# Side-chain changes in an antibody Fv against a Nitrospinaceae catalase

The starting design was an antibody Fv, made of heavy-chain (HC) and light-chain (LC) variable domains, that could not be placed reliably on its target, a catalase from Nitrospinaceae. All structures and binding effects described here were computed, and none was observed in an experiment.

Target sequence, possibly a single domain of the protein: MELSEEEHRILAELRARDAEVRAHEQAHLAAAGPYANGAPTYEYQTGPDGKQYAVGGEVSIDTSPVPGDPQATARKAQAIKRAALAPRDPSAQDRKVAGQAAQLEAQARQEVQAEKAEEKKEAAESQNNSSPAEAGDASTSNSDSPSESGQDAPFAKRVTDSFKPASIASGNLLDIIS

Starting design: VH: QVQLKESGPGLVAPSQSLSITCTVSGFSLTSYNVNWVRQPPGKGLEWLGMILIDGPPVYNSALKSRLSISKDNSKSQVFLKMNSLHTDDTARYYCARARMDILEYWGQGTTLTVSS VL: DIQMTQSPASLSASVGETVTITCRASGNIGIFLAWYQQKQGKSPQLLVYYASILKDGVPSRFSGSGSGTQYSLKINSLQPEDFGSYYCQHTLRNKTTFGGGTKLEIK

Backbone model:
Amino acid sequence: MELSEEEHRILAELRARDAEVRAHEQAHLAAAGPYANGAPTYEYQTGPDGKQYAVGGEVSIDTSPVPGDPQATARKAQAIKRAALAPRDPSAQDRKVAGQAAQLEAQARQEVQAEKAEEKKEAAESQNNSSPAEAGDASTSNSDSPSESGQDAPFAKRVTDSFKPASIASGNLLDIIS
Amino acid sequence: QVQLKESGPGLVAPSQSLSITCTVSGFSLTSYNVNWVRQPPGKGLEWLGMILIDGPPVYNSALKSRLSISKDNSKSQVFLKMNSLHTDDTARYYCARARMDILEYWGQGTTLTVSS
Amino acid sequence: DIQMTQSPASLSASVGETVTITCRASGNIGIFLAWYQQKQGKSPQLLVYYASILKDGVPSRFSGSGSGTQYSLKINSLQPEDFGSYYCQHTLRNKTTFGGGTKLEIK
């Protein structure tokens, strides 16, 4: 089928967009690692040659908190944030996901600090049975101390449970032809 | 000569099913997508869906649960089925050949009346 | 899904006048918009595709324009055969939606 000069120009733009979209979603997928919920999905446009071209895409990502483990939740949220910003030109949706992941990270870190403060308070109460011995106690800051409590759902977990799994998308529509 | 012709039952009772056949000539169903569009009396056009060259259908989201589009390439026929008919499904039903998702050739349409 | 808002719904004009019909998309559809004409009792006929390209055989008094979310069909020097209904259609991402239509009547 003979294509007009205008149709050849449209076809060239569709091919360029297809390559850009596929590279964008592969960057998300590679950075998301174990948190990707599968291969990229694409939206297609039929070109003047009758073939399908990717003009949008997304990678679904697991943004759910790790139950009962605010340390693991914070690490997961940090990884999601990096994955959302992995492409050269993150979309508005990508930046939104990064912001949501940053919120999840902040709340998970607050929960970690609340658990450390409760552990320190319980230790100080045990020492009150004998005598004041808090000289030399290290202030908690960034600590790797594992938490043995996993019975109750923390407030931060209830807030973070309001976040649904999110998609990471290129965000670019086919406005490159206009 | 590209032609499309719809044939259907004309009159159907509510809650029953519709089956309309689009018979095409002058082109191959392996080379072009075919779309279904309806128009209620005195109202505008509503896209129902299409059947792609390689066979999978694409549906209007609002009607997807009631629609089935299929084809037989060797008979040059495209089929529209719609279940659970309402009086609101009364319309003229068109099939159309698409190029670049643009509807270049239309059948004359067939009228379906869903009478209570 | 992208919604198409077409205006006006009805338009009266005299032979020789110039009219403009508009469509607005709820999201960016680029150039992926077509225009159709439907005369009373007839099937729709393609006029314009890719927003601005006239189908072969369509008179040059018709023109389409626009991109992104705003589109227009302009008809210069109306002729008696131009009266009827007009529809826009987006064709983005293998799905389609028609505008609500514009009935163009003789004044």

Residues were numbered sequentially along each chain, without an antibody numbering scheme. Binder residues carry HC or LC, and all others belong to the target. Each mutant was built on the best design so far, called the reference, and compared with it.

## LC p.Phe32Trp

Against the catalase, the LC p.Phe32Trp form was predicted to perform far better than the starting design. With phenylalanine at this CDR-L1 position there had been no dependable pose. With tryptophan the Fv settled into place, and LC Trp32 lay against Gln45 and Phe163 while hydrogen bonding to the Val159 backbone. The indole offers a broader surface than a phenyl ring and adds an NH donor, which together may have anchored the loop. This mutant became the reference.

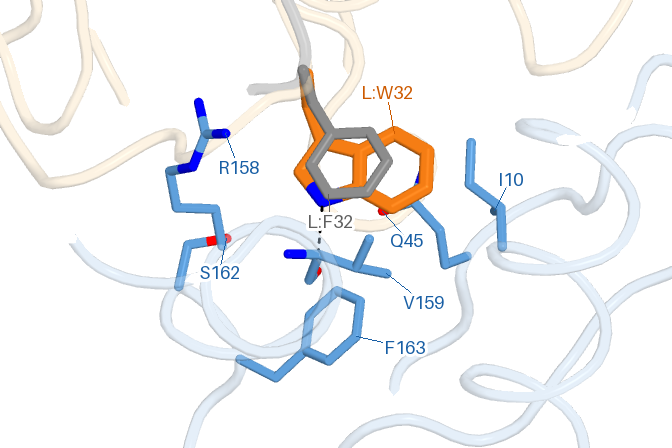
LC p.Phe32Trp near Gln45, Val159 and Phe163, with the old binder laid onto the new pose, the old side chain in gray, the new one in orange and target residues in blue. Each close-up shows one of several predicted models, with close polar atoms joined by dashes; only those that persist from model to model count as bonds in the text.

## HC p.Arg99Tyr

In the modelled complex, the HC p.Arg99Tyr mutant bound far less favorably than the reference. HC Arg99, in CDR-H3, had formed a salt bridge with Glu7 on a target helix and rested against Pro48. With tyrosine, no reliable pose emerged. Losing the positive charge opposite Glu7 was a likely cause, and the change was dropped.

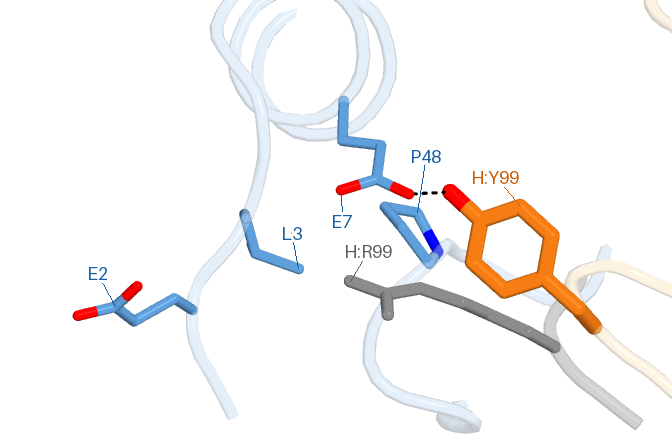
HC p.Arg99Tyr with target residues Glu2, Leu3, Glu7 and Pro48.

## LC p.Trp32Tyr

Carrying LC p.Trp32Tyr, the Fv was expected to be a weaker binder than the reference. Tyrosine still met Gln45 but lost the Phe163 contact and the hydrogen bond to the Val159 backbone. Elsewhere, the bond from HC Asp101 to Thr46 disappeared. An aromatic ring with a donor was apparently not enough, and the size of the indole and the placement of its NH seemed to matter. LC Trp32 stayed.

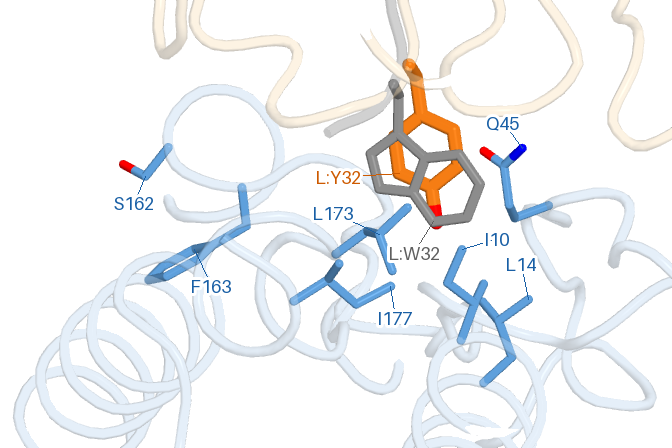
LC p.Trp32Tyr among target residues including Leu14, Gln45 and Phe163.

## HC p.Asn33Leu + HC p.Arg99Leu

HC p.Asn33Leu + HC p.Arg99Leu yielded a binder predicted to grip the target far less firmly than the reference. HC Asn33, in CDR-H1, had only grazed Thr46 and Gly50, whereas HC Arg99 had held the Glu7 salt bridge. The mutant could not be positioned with any certainty. The missing charge was the more obvious suspect, although the two changes were not separated. Neither was kept.

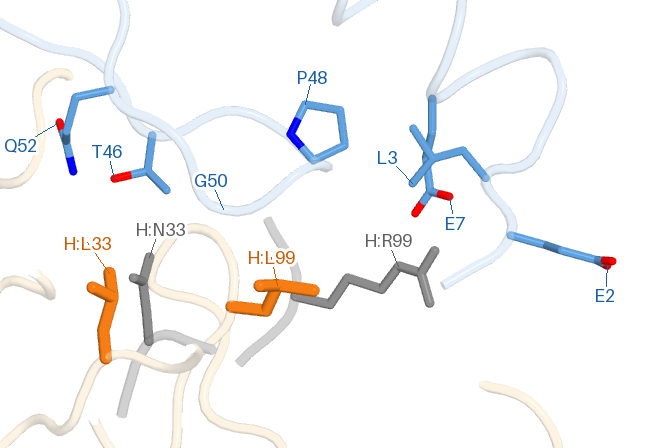
HC p.Asn33Leu + HC p.Arg99Leu near Glu7, Thr46, Pro48 and Gly50.

## HC p.Arg99Ile + LC p.Asn28Leu

Predicted affinity for HC p.Arg99Ile + LC p.Asn28Leu fell far below that of the reference. Isoleucine had no way to pair with the Glu7 carboxylate, and leucine replaced a polar CDR-L1 residue that had sat against Ser162. Again the complex had no trustworthy arrangement. This fitted a need for a polar, preferably positive, partner for Glu7, though the LC change could have contributed. The reference stood.

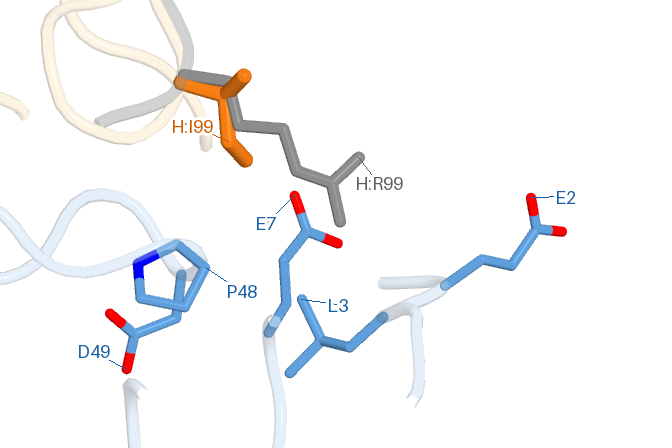
HC p.Arg99Ile near Glu7, Pro48 and Asp49, with the mutant laid onto the earlier design's pose.

## HC p.Arg99Lys + LC p.Arg93Tyr

The HC p.Arg99Lys + LC p.Arg93Tyr form was computed to perform better against the target than the reference. HC Lys99 preserved the Glu7 salt bridge. In CDR-L3, LC Arg93 had bridged to Glu43 but had also put its positive charge close to Lys164. Tyrosine gave up that bridge and removed the repulsion. It kept the hydrogen bonds with Gln45 and the Ser162 backbone, added one to the Lys164 backbone, and extended its packing to Val55 and Phe163.

Nearby, LC Tyr50 left Glu7 and, with LC Ile53, came to rest on Phe155. The contacts suggested a better fit for a neutral aromatic at LC position 93, but neither change was tested alone. Both were carried into the new reference.

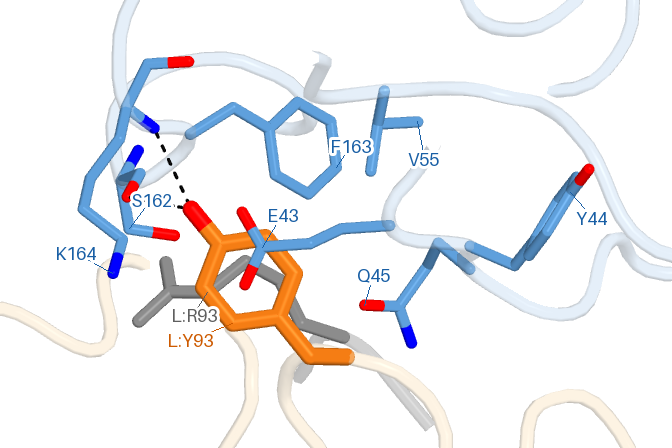
LC p.Arg93Tyr beside Glu43, Val55, Ser162, Phe163 and Lys164.

## HC p.Asn33Tyr + LC p.Tyr93Phe

In the computed complex, HC p.Asn33Tyr + LC p.Tyr93Phe bound far less favorably than the reference. HC Asn33 had by now been hydrogen bonded to the Gly50 backbone, and tyrosine traded that bond for contact with Thr46. LC Phe93 stayed against Glu43, Val55 and Phe163 but, lacking a hydroxyl, no longer bonded to the Ser162 and Lys164 backbones. Lost hydrogen bonds at either site could have been responsible, and both changes were discarded.

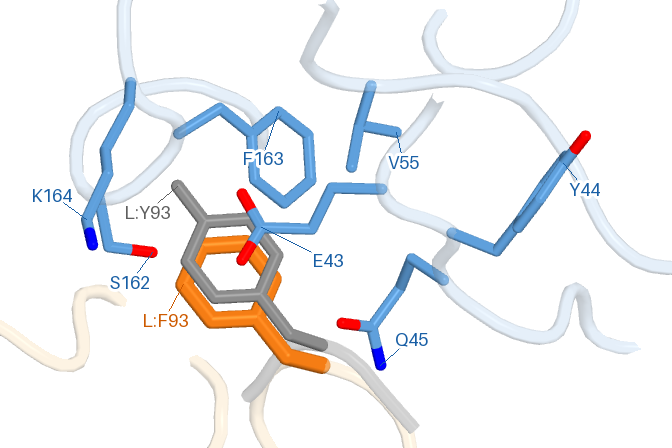
LC p.Tyr93Phe with target residues including Glu43, Val55, Ser162 and Lys164.

## HC p.Ser31Asp

With HC p.Ser31Asp, the Fv was predicted to bind about as well as the reference. This CDR-H1 serine had only brushed Met1 and Asp49. Aspartate leaned on Met1 but formed no salt bridge, which suggested a peripheral position with little to gain from the added charge. Serine was retained.

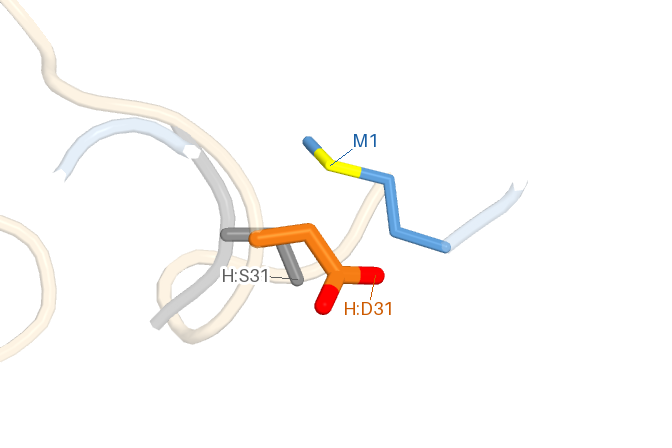
HC p.Ser31Asp next to target Met1.

## LC p.Ile31Gln

LC p.Ile31Gln gave a binder whose modelled grip was less firm than that of the reference. In CDR-L1, LC Ile31 had nestled against Phe155, Arg158 and Val159 on a target helix. Glutamine contacted Ser178 instead, the pose moved, and LC Trp32 lost its hydrogen bond to the Val159 backbone. A flexible polar side chain probably suited this largely nonpolar patch poorly, in shape as well as chemistry. The change was not kept.

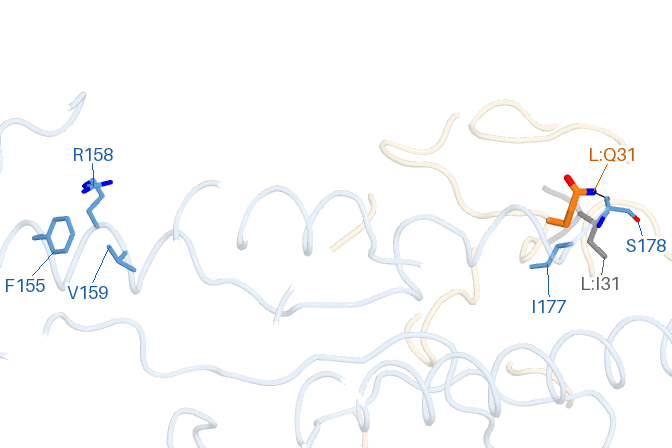
LC p.Ile31Gln with Phe155, Arg158, Val159, Ile177 and Ser178.

## LC p.Tyr93Asn

Predicted affinity for LC p.Tyr93Asn dropped steeply relative to the reference. Of the tyrosine's interactions, asparagine retained only the hydrogen bond to Gln45, which came from the binder's main chain. The packing against Glu43, Val55, Phe163 and Lys164 vanished, along with the bonds to the target backbone. Asparagine was presumably too short to substitute for either the ring or its hydroxyl. LC Tyr93 remained.

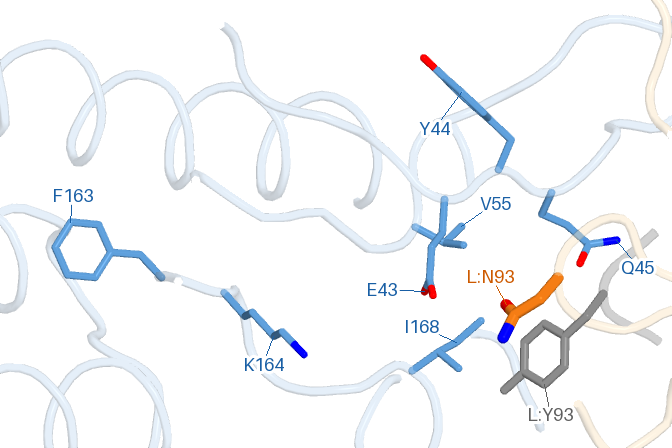
LC p.Tyr93Asn near Glu43, Gln45, Val55, Phe163 and Lys164.

## HC p.Lys99Tyr + LC p.Ile31Leu

Against the target, the HC p.Lys99Tyr + LC p.Ile31Leu form was predicted to perform worse than the reference. In this background HC Tyr99 did find a place, touching Pro48 and replacing the Glu7 salt bridge with a hydrogen bond. LC Leu31 left the Phe155, Arg158 and Val159 patch and merely skimmed Leu174. The Fv shifted, and LC Trp32 again lost its bond to Val159. The lost charge, the different branching of leucine, or both may have been to blame. Neither change went forward.

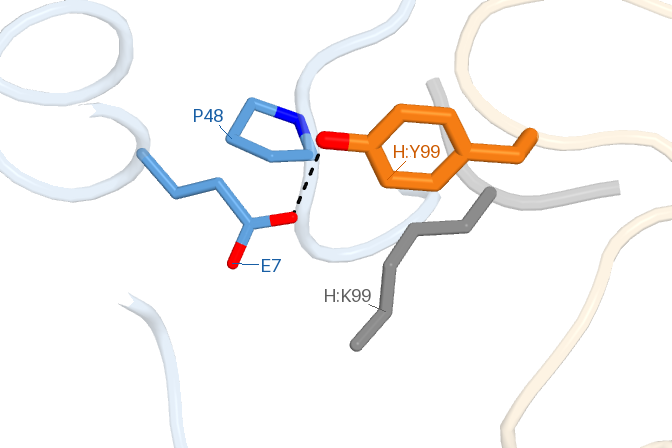
HC p.Lys99Tyr beside Glu7 and Pro48.

## LC p.Tyr50Ile

In models of the complex, the LC p.Tyr50Ile mutant bound more favorably than the reference. The CDR-L2 tyrosine had touched Ile10 and Phe155, while isoleucine touched only Ile10. LC Ile31 and LC Ile53 also let go of Phe155, and LC Trp32 exchanged packing on Val159 for Leu14. LC Ile53 reached Glu6, and HC Asp101 closed against Thr46.

The contacts at the changed position did not explain the gain. Possibly the smaller hydrophobic side chain let its neighbors fit better along the helix bearing Glu6, Ile10 and Leu14. This mutant became the reference.

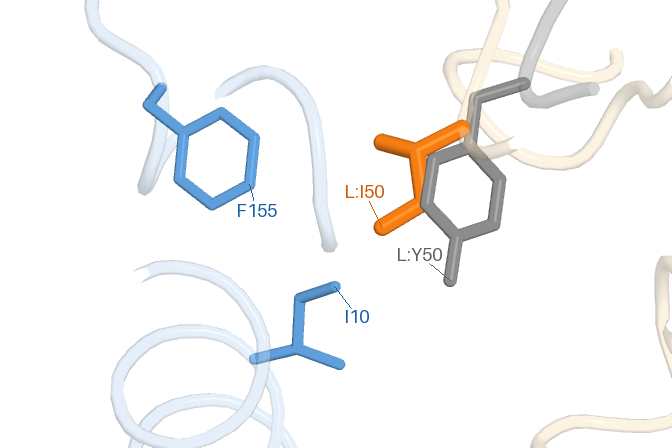
LC p.Tyr50Ile with target Ile10 and Phe155.

## HC p.Met100Arg

Carrying HC p.Met100Arg, the Fv was expected to be a much weaker binder than the reference. In CDR-H3, HC Met100 had been tucked against Ile10, Gly47 and Pro48, and with arginine no convincing pose was found. Burying a bulky charged group in that nonpolar spot was probably too costly, even though the preceding position favored a positive charge. Methionine stayed.

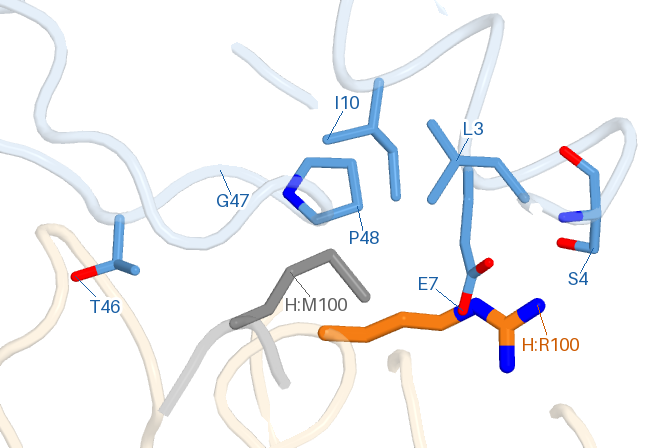
HC p.Met100Arg near Ile10, Gly47 and Pro48, with the mutant laid onto the earlier design's pose.

## HC p.Met50Gln + LC p.Asn94Met

HC p.Met50Gln + LC p.Asn94Met produced a binder predicted to hold the target about as firmly as the reference. HC Met50, in CDR-H2, had scarcely reached Thr46 and Gln52, and glutamine made no lasting contact. In CDR-L3, LC Asn94 had hydrogen bonded to Gln52 and, backbone to backbone, to Tyr44. Methionine lost those bonds but lay against Tyr44, Gln45 and Gln52, so packing may have offset the polar losses. The reference was left unchanged.

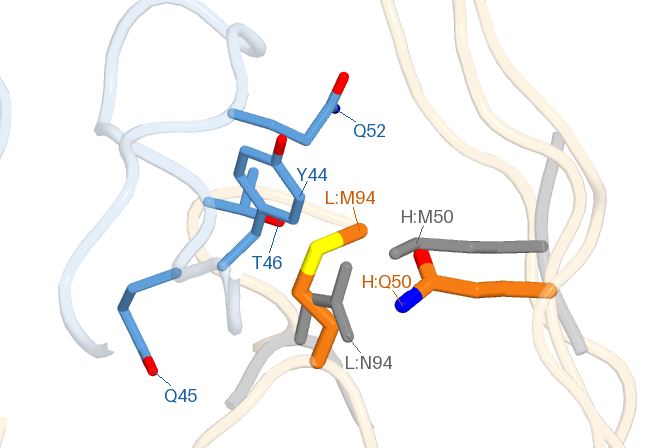
HC p.Met50Gln + LC p.Asn94Met with Tyr44, Gln45, Thr46 and Gln52.

## The final design

The best design overall was HC p.Arg99Lys + LC p.Phe32Trp + LC p.Tyr50Ile + LC p.Arg93Tyr. It was predicted to bind far better than the starting Fv, although confidence in its interface was only moderate.

Final design: VH: QVQLKESGPGLVAPSQSLSITCTVSGFSLTSYNVNWVRQPPGKGLEWLGMILIDGPPVYNSALKSRLSISKDNSKSQVFLKMNSLHTDDTARYYCARAKMDILEYWGQGTTLTVSS VL: DIQMTQSPASLSASVGETVTITCRASGNIGIWLAWYQQKQGKSPQLLVYIASILKDGVPSRFSGSGSGTQYSLKINSLQPEDFGSYYCQHTLYNKTTFGGGTKLEIK

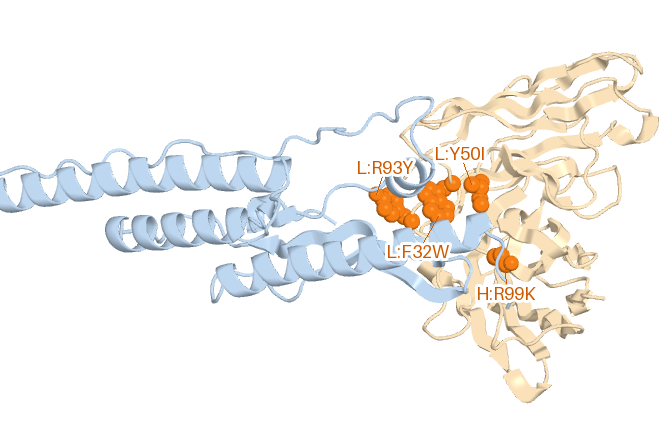
The whole final complex, with the target in pale blue, the binder in pale orange and side chains that differ from the start as orange spheres.

## What this target wants from a binder

The predictions favored two light-chain aromatics that packed around Phe163 while hydrogen bonding to the target backbone: LC Trp32, reaching Val159, and LC Tyr93, reaching Ser162 and Lys164. In CDR-H3 they favored a positive side chain at HC position 99 opposite Glu7, followed by the uncharged, flexible HC Met100 against Ile10, Gly47 and Pro48. Compact branched hydrophobes suited the target's helices, with LC Ile31 on Arg158 and Val159 and LC Ile50 on Ile10. HC positions 31 and 50 and LC position 94 appeared to tolerate the changes tried, without benefit.

The predictions argued against smaller rings at LC position 32, removing the charge at HC position 99, or introducing arginine at HC position 100. They also disfavored replacing LC Ile31 or stripping LC Tyr93 of its ring or hydroxyl, although the evidence on the hydroxyl came only from a paired change.